# Mutating a nanobody against a Knr4/Smi1-like protein

The target is a Knr4/Smi1-like domain-containing protein from Actinomycetes.

Target sequence: MYKCMRARPLRSGSVSGHSSPLPHRNCATFADDGETAYAGSSGRRMLTMVDPVDAAELLIALVRENEDIANHGDGCDEAALAVVEDQLGRPLPPSYRRLIEEFGTWDLAGQEFLGVYRGEAPGGAVLGSGVETLVARAQYGLPADLVITALDGAGGLVVLDAAAPWGRGEYPVLGWTPGTTGRDLPRLADDFGNYALWASRRAVARRRGLAPSDL

Starting nanobody, numbered sequentially along the chain: QVQLQESGGGLVQPGGSLRLSCAASGDTSNILSVGWYRQAPGHQRELVAVKNIRFFIFYTESVKGRFTISRDNARKMVYLQMNSLKPEDTAVYYCNAVVLYGTPDNVGVYAYWGQGTQVTVSS

Predicted structure:
């Protein structure tokens, strides 16, 4: 039996899908909140930027320390990961792969990540980032080099730019909305691990009335 | 295989309402996402609305607040409720479904299309 995540319905969300993004949320304004030392805004980076896989390990710890406000599976087998990488024609980045191996699909304090999981329906089909990327390409024009990992909570998508691998196979993280033209997309982070850790710390802090730096 | 058949189009005055229906038949148990497109004369087909089973609901900007996509799995129906219709909504409307296929370890997706239903908004 495959060790895959508990599937749960994603919240219904509206996506602002015009050719021209209107709201700041679709362009990822995350650099505003408590990130002056750590934000990905122009020239202001964490002085102690964490290796992307180390950031994934920190996020794993954060999820396990906050199980009361998290949902996740028990990881995913190598066969399911291979299916997704074959579907995409690219490897998943090491930081995303590490989190998928631990949790499959997960959410923490309302921040949801697609991951890779098998559905509860008969057949146990491999779902998550692979299938959702294929759907987006077929139905709403996602460029072939972009890979979906999450919703941004404001009607946009959190995507990996697989055309620009760096380091040990990490990809930049961009914002994307159906109807977007061109490739001048907002850059949310340099890699998935640090993006996901940052987003999750903010979500936990907001849920618990804390500052992100207290985590 | 999935077959899609639209109905419910017609002539309506500006400000009026229509409800489009799309009946799905065949192997419908693996439909992952449904949507509506439209094509006006002389224009390319454009996305109007999407309802993903696990992902999100999307509306193109010109229809937000006026149109609502919905799905009735028991009846195998997809709907587009169109309110406050405007002349620029005049188009052929197409139902679309993206279907999961394959085996658990070798999955892919296919898109299926209906033949379309005409909506005409004129004073």
């Amino acid at each position: 039996m495959y060790k895959c995540m508990r599937a749960r319905p994603l919240r219904s969300g509206s996506v602002s899908g015009h050719s021209s993004p209107l709201p700041h949320r679709n362009c990822a304004t995350f650099a505003d909140d408590g990130e002056t030392a750590y934000a990905g805004s122009s020239g202001r980076r964490m002085l102690t930027m964490v290796d992307p896989v180390d950031a994934a390990e920190l996020l794993i710890a954060l999820v396990r320390e906050n199980e009361d406000i998290a949902n996740h599976g028990d990881g995913c087998d190598e066969a399911a990961l291979a299916v997704v990488e074959d579907q995409l024609g690219r490897p998943l980045p090491p930081s995303y792969r590490r989190l998928i191996e631990e949790f499959g699909t997960w959410d923490l304090a309302g921040q949801e990540f697609l991951g890779v999981y098998r559905g509860e329906a008969p057949g146990g089909a491999v779902l998550g980032s692979g299938v959702e990327t294929l759907v987006a390409r077929a139905q709403y024009g996602l460029p072939a080099d972009l890979v979906i990992t999450a919703l941004d909570g404001a009607g946009g998508l959190v995507v990996l730019d697989a055309a620009a691998p760096w380091g040990r196979g990490e990809y930049p993280v961009l914002g994307w909305t159906p109807g977007t033209t061109g490739r001048d997309l907002p850059r949310l982070a340099d890699d998935f691990g640090n993006y996901a850790l940052w987003a999750s710390r903010r979500a936990v802090a907001r849920r618990r009335g804390l500052a992100p730096s207290d985590l | 295989q999935v077959q899609l058949q639209e109905s419910g189009g017609g002539l309506v005055q500006p400000g009026g309402s229509l409800r489009l229906s799309c009946a799905a038949s065949g192997d419908t148990s693996n439909i992952l996402s449904v949507g509506w497109y439209r094509q006006a004369p002389g224009h390319q087909r454009e996305l109007v609305a999407v309802k993903n089973i696990r992902f999100f609901i999307f509306y193109t900007e010109s229809v937000k607040g006026r149109f609502t996509i919905s799905r009735d799995n028991a009846r195998k129906m997809v709907y587009l409720q169109m309110n406050s219709l405007k002349p620029e909504d005049t188009a052929v409307y197409y139902c679309n479904a993206v279907v999961l296929y394959g085996t658990p370890d070798n999955v892919g997706v296919y898109a299926y299309w209906g033949q379309g239903t005409q909506v005409t908004v004129s004073s």

All structures and binding changes here are computed predictions, not measurements.

## Tyr110Asp

Binder Tyr110, in CDR3, has no steady contact with the target. Is Tyr110Asp a neutral change for binding?

Prediction: No, it is beneficial, and this mutant becomes the running best. Asp110 has no steady contact either. Binder Phe55 now rests against target Ala150, but the contacts offer no clear explanation.

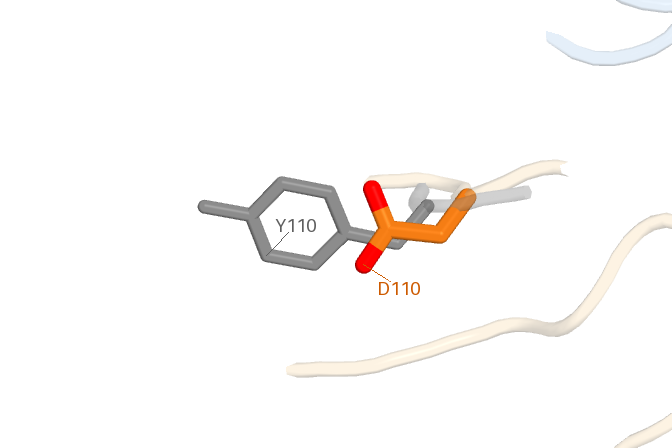
Tyr110Asp, with the old side chain gray and the new one orange; target residues, blue in close-ups, are too distant to appear here. Each close-up shows one of several predicted models, with close polar atoms joined by dashes; the text counts only contacts that most of the models share.

## Phe58Tyr

Binder Phe58, in CDR2, lies against target Pro178. What is the effect of Phe58Tyr?

Prediction: Neutral, so Phe58 stays. The tyrosine keeps that contact and hydrogen-bonds to the proline's backbone, while binder Phe55 leaves target Ala150. The added hydroxyl seems to bring little net benefit.

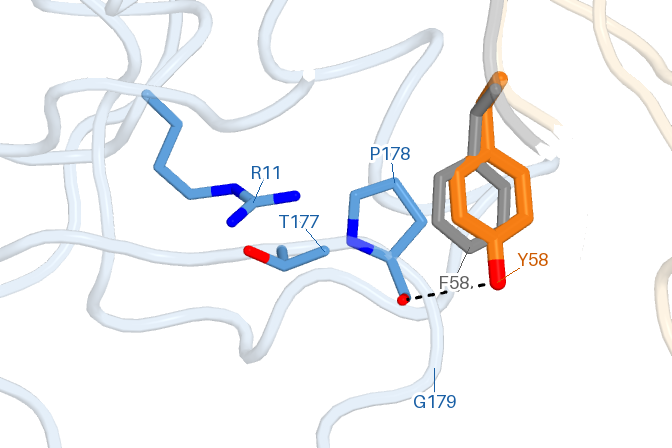
Phe58Tyr beside target Thr177, Pro178 and Gly179.

## Val109Ile

Binder Val109, in CDR3, touches Leu134 on a target helix. Would Val109Ile make a stronger or a weaker candidate?

Prediction: Weaker, it seems, and valine is kept. Isoleucine still meets target Leu134, and binder Phe55 loses target Ala150. The extra carbon may fit less comfortably, though the contacts do not show why.

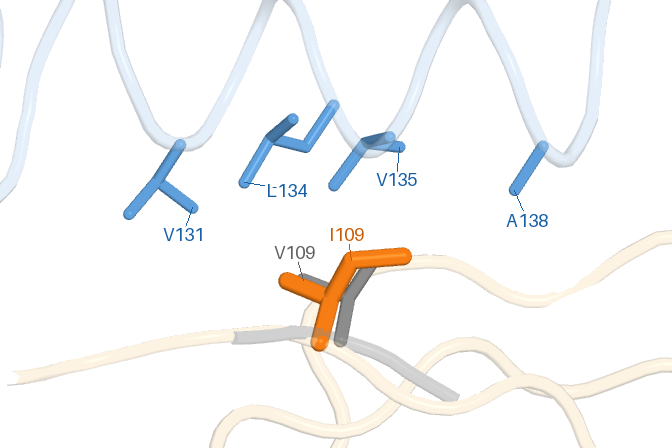
Val109Ile near target Val131, Leu134, Val135 and Ala138.

## Ile57Pro

Binder Ile57, in CDR2, contacts target Val15. Is Ile57Pro a gain, a loss or neutral?

Prediction: A loss, so it is dropped. Proline finds no steady partner and the pose shifts, parting binder Asn52, Arg54 and Phe55 from target Tyr140, Tyr117 and Ala150, respectively. Its constrained backbone may distort CDR2.

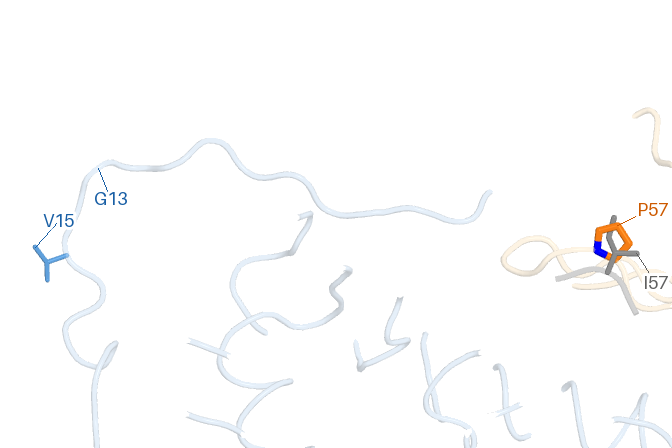
Ile57Pro with target Gly13 and Val15.

## Pro104Asp

Binder Pro104, in CDR3, meets a target loop, touching Gly123 and sharing a backbone hydrogen bond with Val126. What is the verdict on Pro104Asp?

Prediction: Favorable, and it joins Tyr110Asp in the running best. Asp104 bonds backbone to backbone with both target Gly123 and Val126. Binder Thr103 also reaches target Gly123, while binder Phe55 leaves target Leu114 and Ala150. Aspartate has the backbone NH that proline lacks, so better pairing of the loops may matter more than the charge.

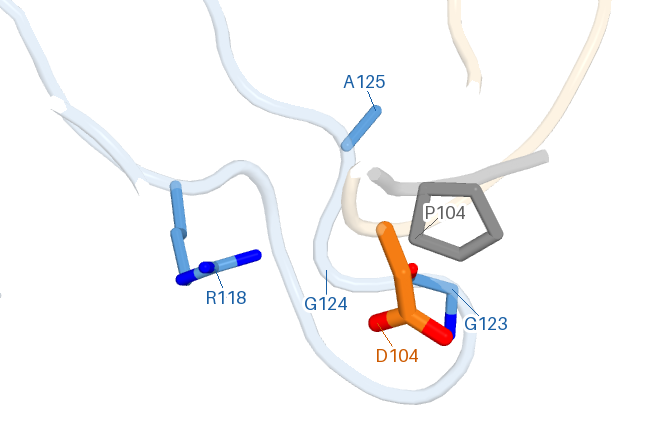
Pro104Asp beside target Arg118, Gly123, Gly124 and Ala125.

## Ser33His

Binder Ser33, in CDR1, hydrogen-bonds to Gln139 on a target helix. Does Ser33His leave binding unchanged?

Prediction: No, it is very detrimental, and serine stays. Histidine bonds to target Glu132 and Tyr140 and touches Val135, but the pose moves. Binder Tyr37 and Val50 lose contacts with target Gln139, and binder Leu32 leaves target Val135. The ring probably needs more room than this site offers.

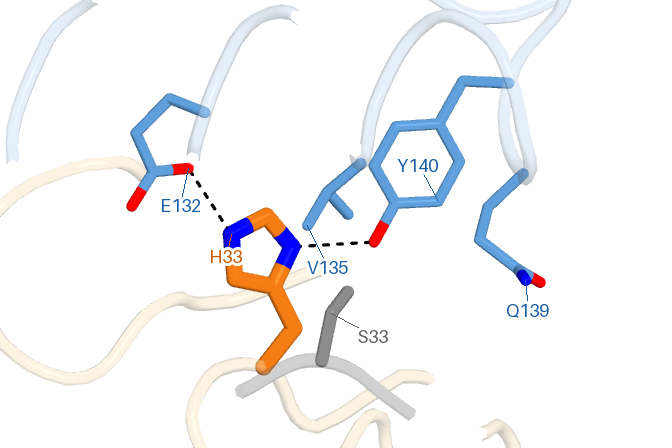
Ser33His among target Glu132, Val135, Gln139 and Tyr140.

## Phe56Leu

Binder Phe56, in CDR2, nestles among target Tyr140, Leu151, Leu157 and Pro178. What word describes the effect of Phe56Leu?

Prediction: Negative, so the running best stands. Of those partners, leucine keeps only Tyr140, although binder Phe55 now touches target Glu132. Leucine seems too small to span this hydrophobic patch.

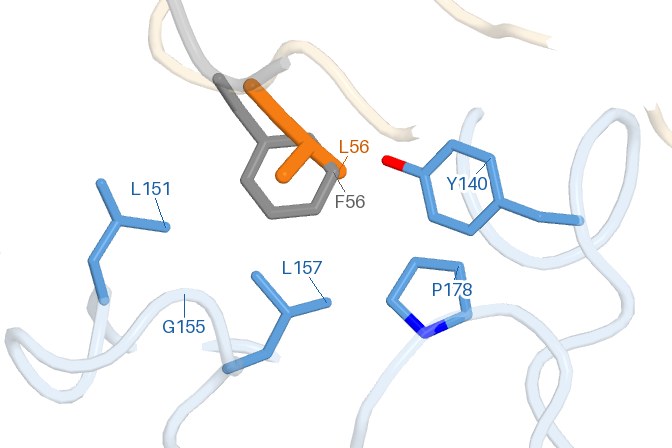
Phe56Leu with target Tyr140, Leu151, Leu157 and Pro178.

## Phe58Leu

In the running best, binder Phe58 rests on target Thr177 and Pro178. Is the Phe58Leu mutant a stronger or a weaker candidate?

Prediction: Much weaker, it seems, and it is set aside. Leucine touches target Tyr140, Gly155 and Pro178 but not Thr177. Binder Leu47 gains target Tyr140, while binder Phe56 loses target Pro178. A flat aromatic face probably suits the proline ring better than a branched chain does.

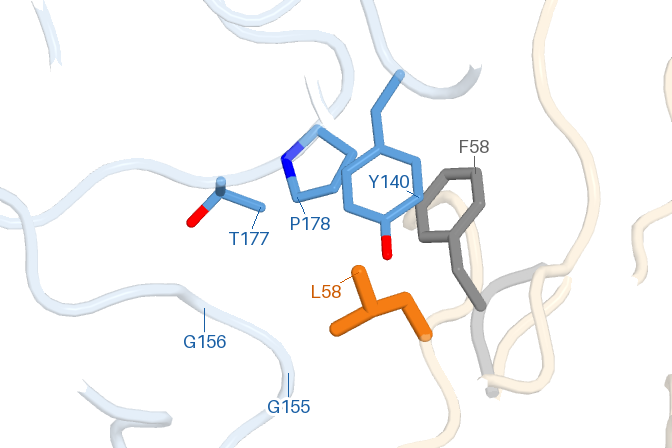
Phe58Leu near target Tyr140, Gly155, Thr177 and Pro178.

## Val98Gln

Binder Val98, in CDR3, sits against target Val135 and Gln139. Should Val98Gln be labelled gain, loss or neutral?

Prediction: A large loss, so valine remains. Glutamine keeps both partners and binder Val109 gains target Val135, so the contacts alone do not explain it. Burying a longer, polar side chain without a hydrogen bond to the target may be costly.

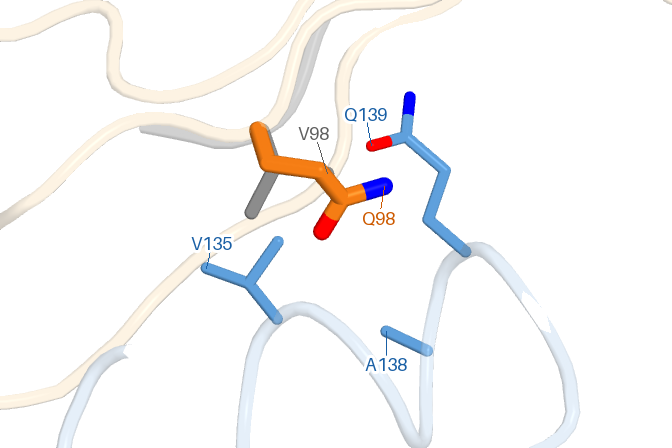
Val98Gln beside target Val135, Ala138 and Gln139.

## Val50Gly

Binder Val50, in CDR2, leans on target Gln139 and Tyr140. What is the binding verdict on Val50Gly?

Prediction: Unfavorable, and it is not kept. Glycine only grazes target Tyr140. Binder Ser33, Val34 and Leu47 pick up contacts nearby, but binder Asn52 loses its bond to that tyrosine, and binder Thr103 leaves target Gly123. The rearrangement apparently cannot replace valine's nonpolar bulk.

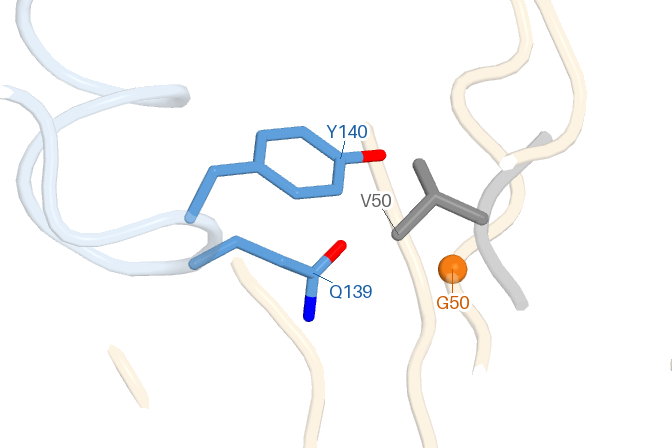
Val50Gly with target Gln139 and Tyr140.

## Asn52Arg

Binder Asn52, in CDR2, hydrogen-bonds to target Glu132 and Tyr140. Is Asn52Arg neutral as far as binding goes?

Prediction: No, it is highly detrimental, and asparagine stays. Arginine bonds to both partners and adds a salt bridge to Glu132, yet binder Arg54 loses its hydrogen bond to target Tyr117. A long, positive side chain may crowd or repel that neighboring arginine.

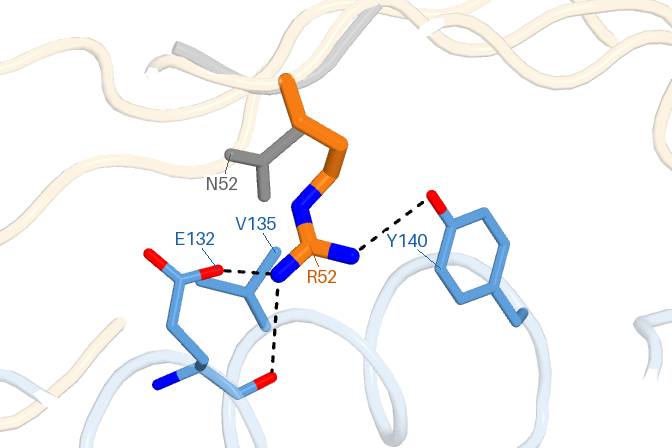
Asn52Arg near target Glu132, Val135 and Tyr140.

## Leu100Phe

Binder Leu100, in CDR3, makes hydrophobic contact with target Leu127 and Val131. In brief, what is the effect of Leu100Phe?

Prediction: Strongly negative, so leucine is retained. The ring keeps target Val131 but trades Leu127 for Ala125, and the pose shifts. Binder Arg54 gains a bond to target Thr105, while binder Asp104 loses its backbone bond to target Val126. The bulkier ring probably disturbs the paired loops.

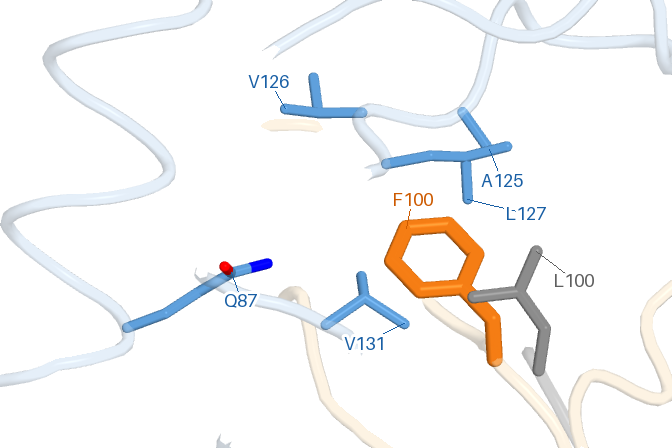
Leu100Phe among target Ala125, Val126, Leu127 and Val131.

## Ile53Leu

Binder Ile53, in CDR2, has no consistent partner on the target. Would Ile53Leu bind more strongly or more weakly?

Prediction: Neither; it seems equivalent, and the running best is unchanged. Leucine also lacks a steady contact, which may be why this conservative swap matters little.

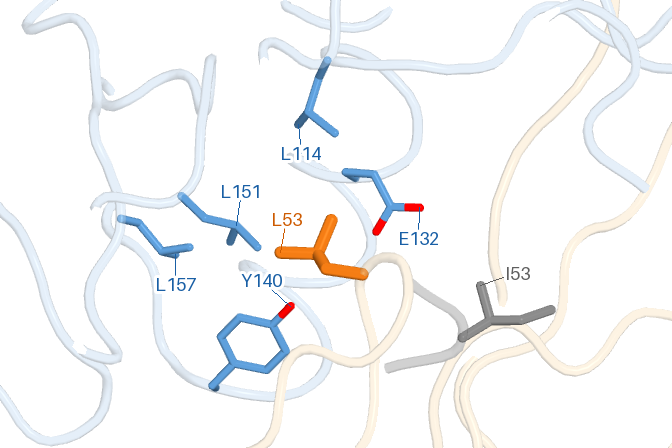
Ile53Leu, with the old binder overlaid on the new pose, near target Leu114, Glu132, Tyr140 and Leu151.

## Phe56Lys

Binder Phe56 still covers target Tyr140, Leu151, Leu157 and Pro178. Does Phe56Lys count as a gain, a loss or neutral?

Prediction: A loss, so phenylalanine stays. Lysine touches only target Gly155. Binder Asn52 loses its bonds to target Glu132 and Tyr140, although binder Ser33, Tyr37 and Leu47 add contacts. A flexible, charged chain seems a poor substitute for a ring on this oily surface.

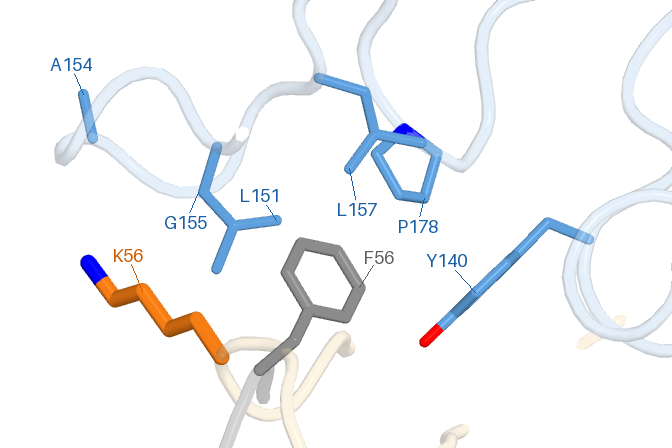
Phe56Lys with target Tyr140, Leu151, Gly155, Leu157 and Pro178.

## Phe55Gly

In the running best, binder Phe55, in CDR2, makes no lasting target contact. What verdict does Phe55Gly receive?

Prediction: Favorable, and it enters the running best. Glycine merely brushes target Leu151, but binder Arg54 now lies against target Glu132, and binder Phe56 reaches target Gly155 and Gly156. Less bulk or a freer backbone may let these neighbors settle closer.

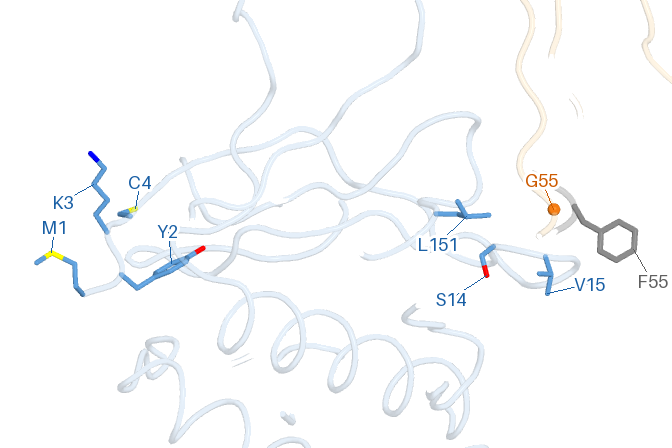
Phe55Gly near target Tyr2, Cys4, Val15 and Leu151.

## Phe58Trp

Binder Phe58 continues to touch target Thr177 and Pro178. Is Phe58Trp a neutral change?

Prediction: Yes, about neutral, and it is not adopted. Tryptophan lies on target Pro178 and bonds to its backbone, but gives up Thr177. Together with the tyrosine and leucine mutants, this suggests that an aromatic ring matters more than its exact size.

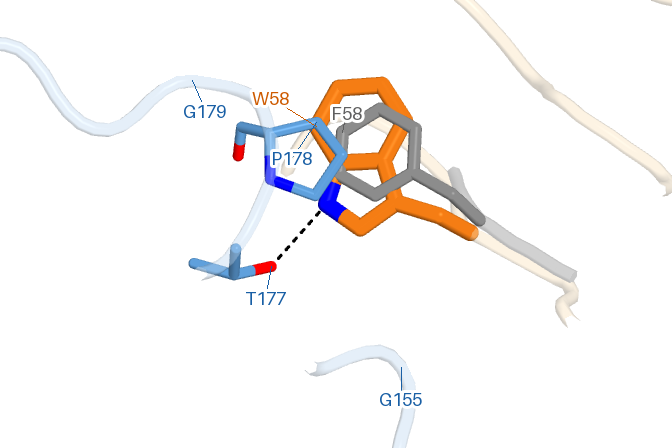
Phe58Trp beside target Gly155, Thr177, Pro178 and Gly179.

## Tyr110Asp, Pro104Asp and Phe55Gly together

The best design carries these three mutations. It is predicted to bind far better than the starting nanobody, with a confidently modelled interface.

Final sequence: QVQLQESGGGLVQPGGSLRLSCAASGDTSNILSVGWYRQAPGHQRELVAVKNIRGFIFYTESVKGRFTISRDNARKMVYLQMNSLKPEDTAVYYCNAVVLYGTDDNVGVDAYWGQGTQVTVSS

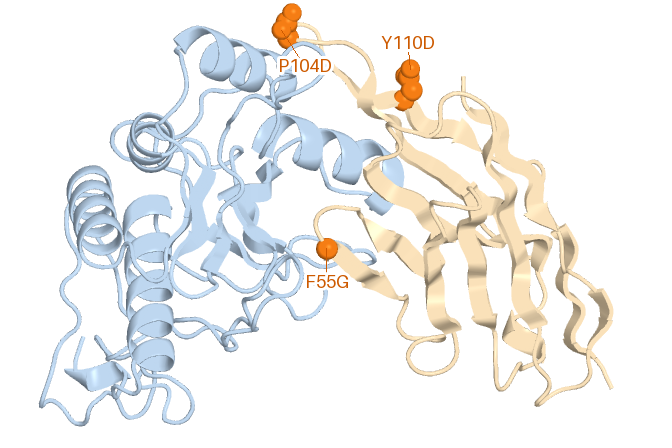
The final complex, with the target pale blue, the binder pale orange and the mutations Phe55Gly, Pro104Asp and Tyr110Asp as orange spheres.

## What this target wants from a binder

Along the target's helical face from Val131 to Tyr140, the predictions favor compact side chains. The binder's polar Ser33 and Asn52 supply hydrogen bonds, as do the untested Tyr37 and Asn96, while its Val50, Val98, Leu100 and Val109 supply aliphatic packing.

Around target Leu151, Leu157 and Pro178, they favor aromatic rings: phenylalanine at binder position 56, and phenylalanine, tyrosine or tryptophan at 58. They also favor glycine at binder position 55, aspartate at 104, whose backbone pairs with the target loop, and aspartate at 110, for unclear reasons.

On the binder, the predictions argue against extra bulk at 33, 52, 100 and 109, glutamine at 98, glycine at 50, proline at 57, and removing the ring at 56 or 58. A new hydrogen bond or salt bridge is no assurance of better predicted binding, especially when neighboring contacts are lost.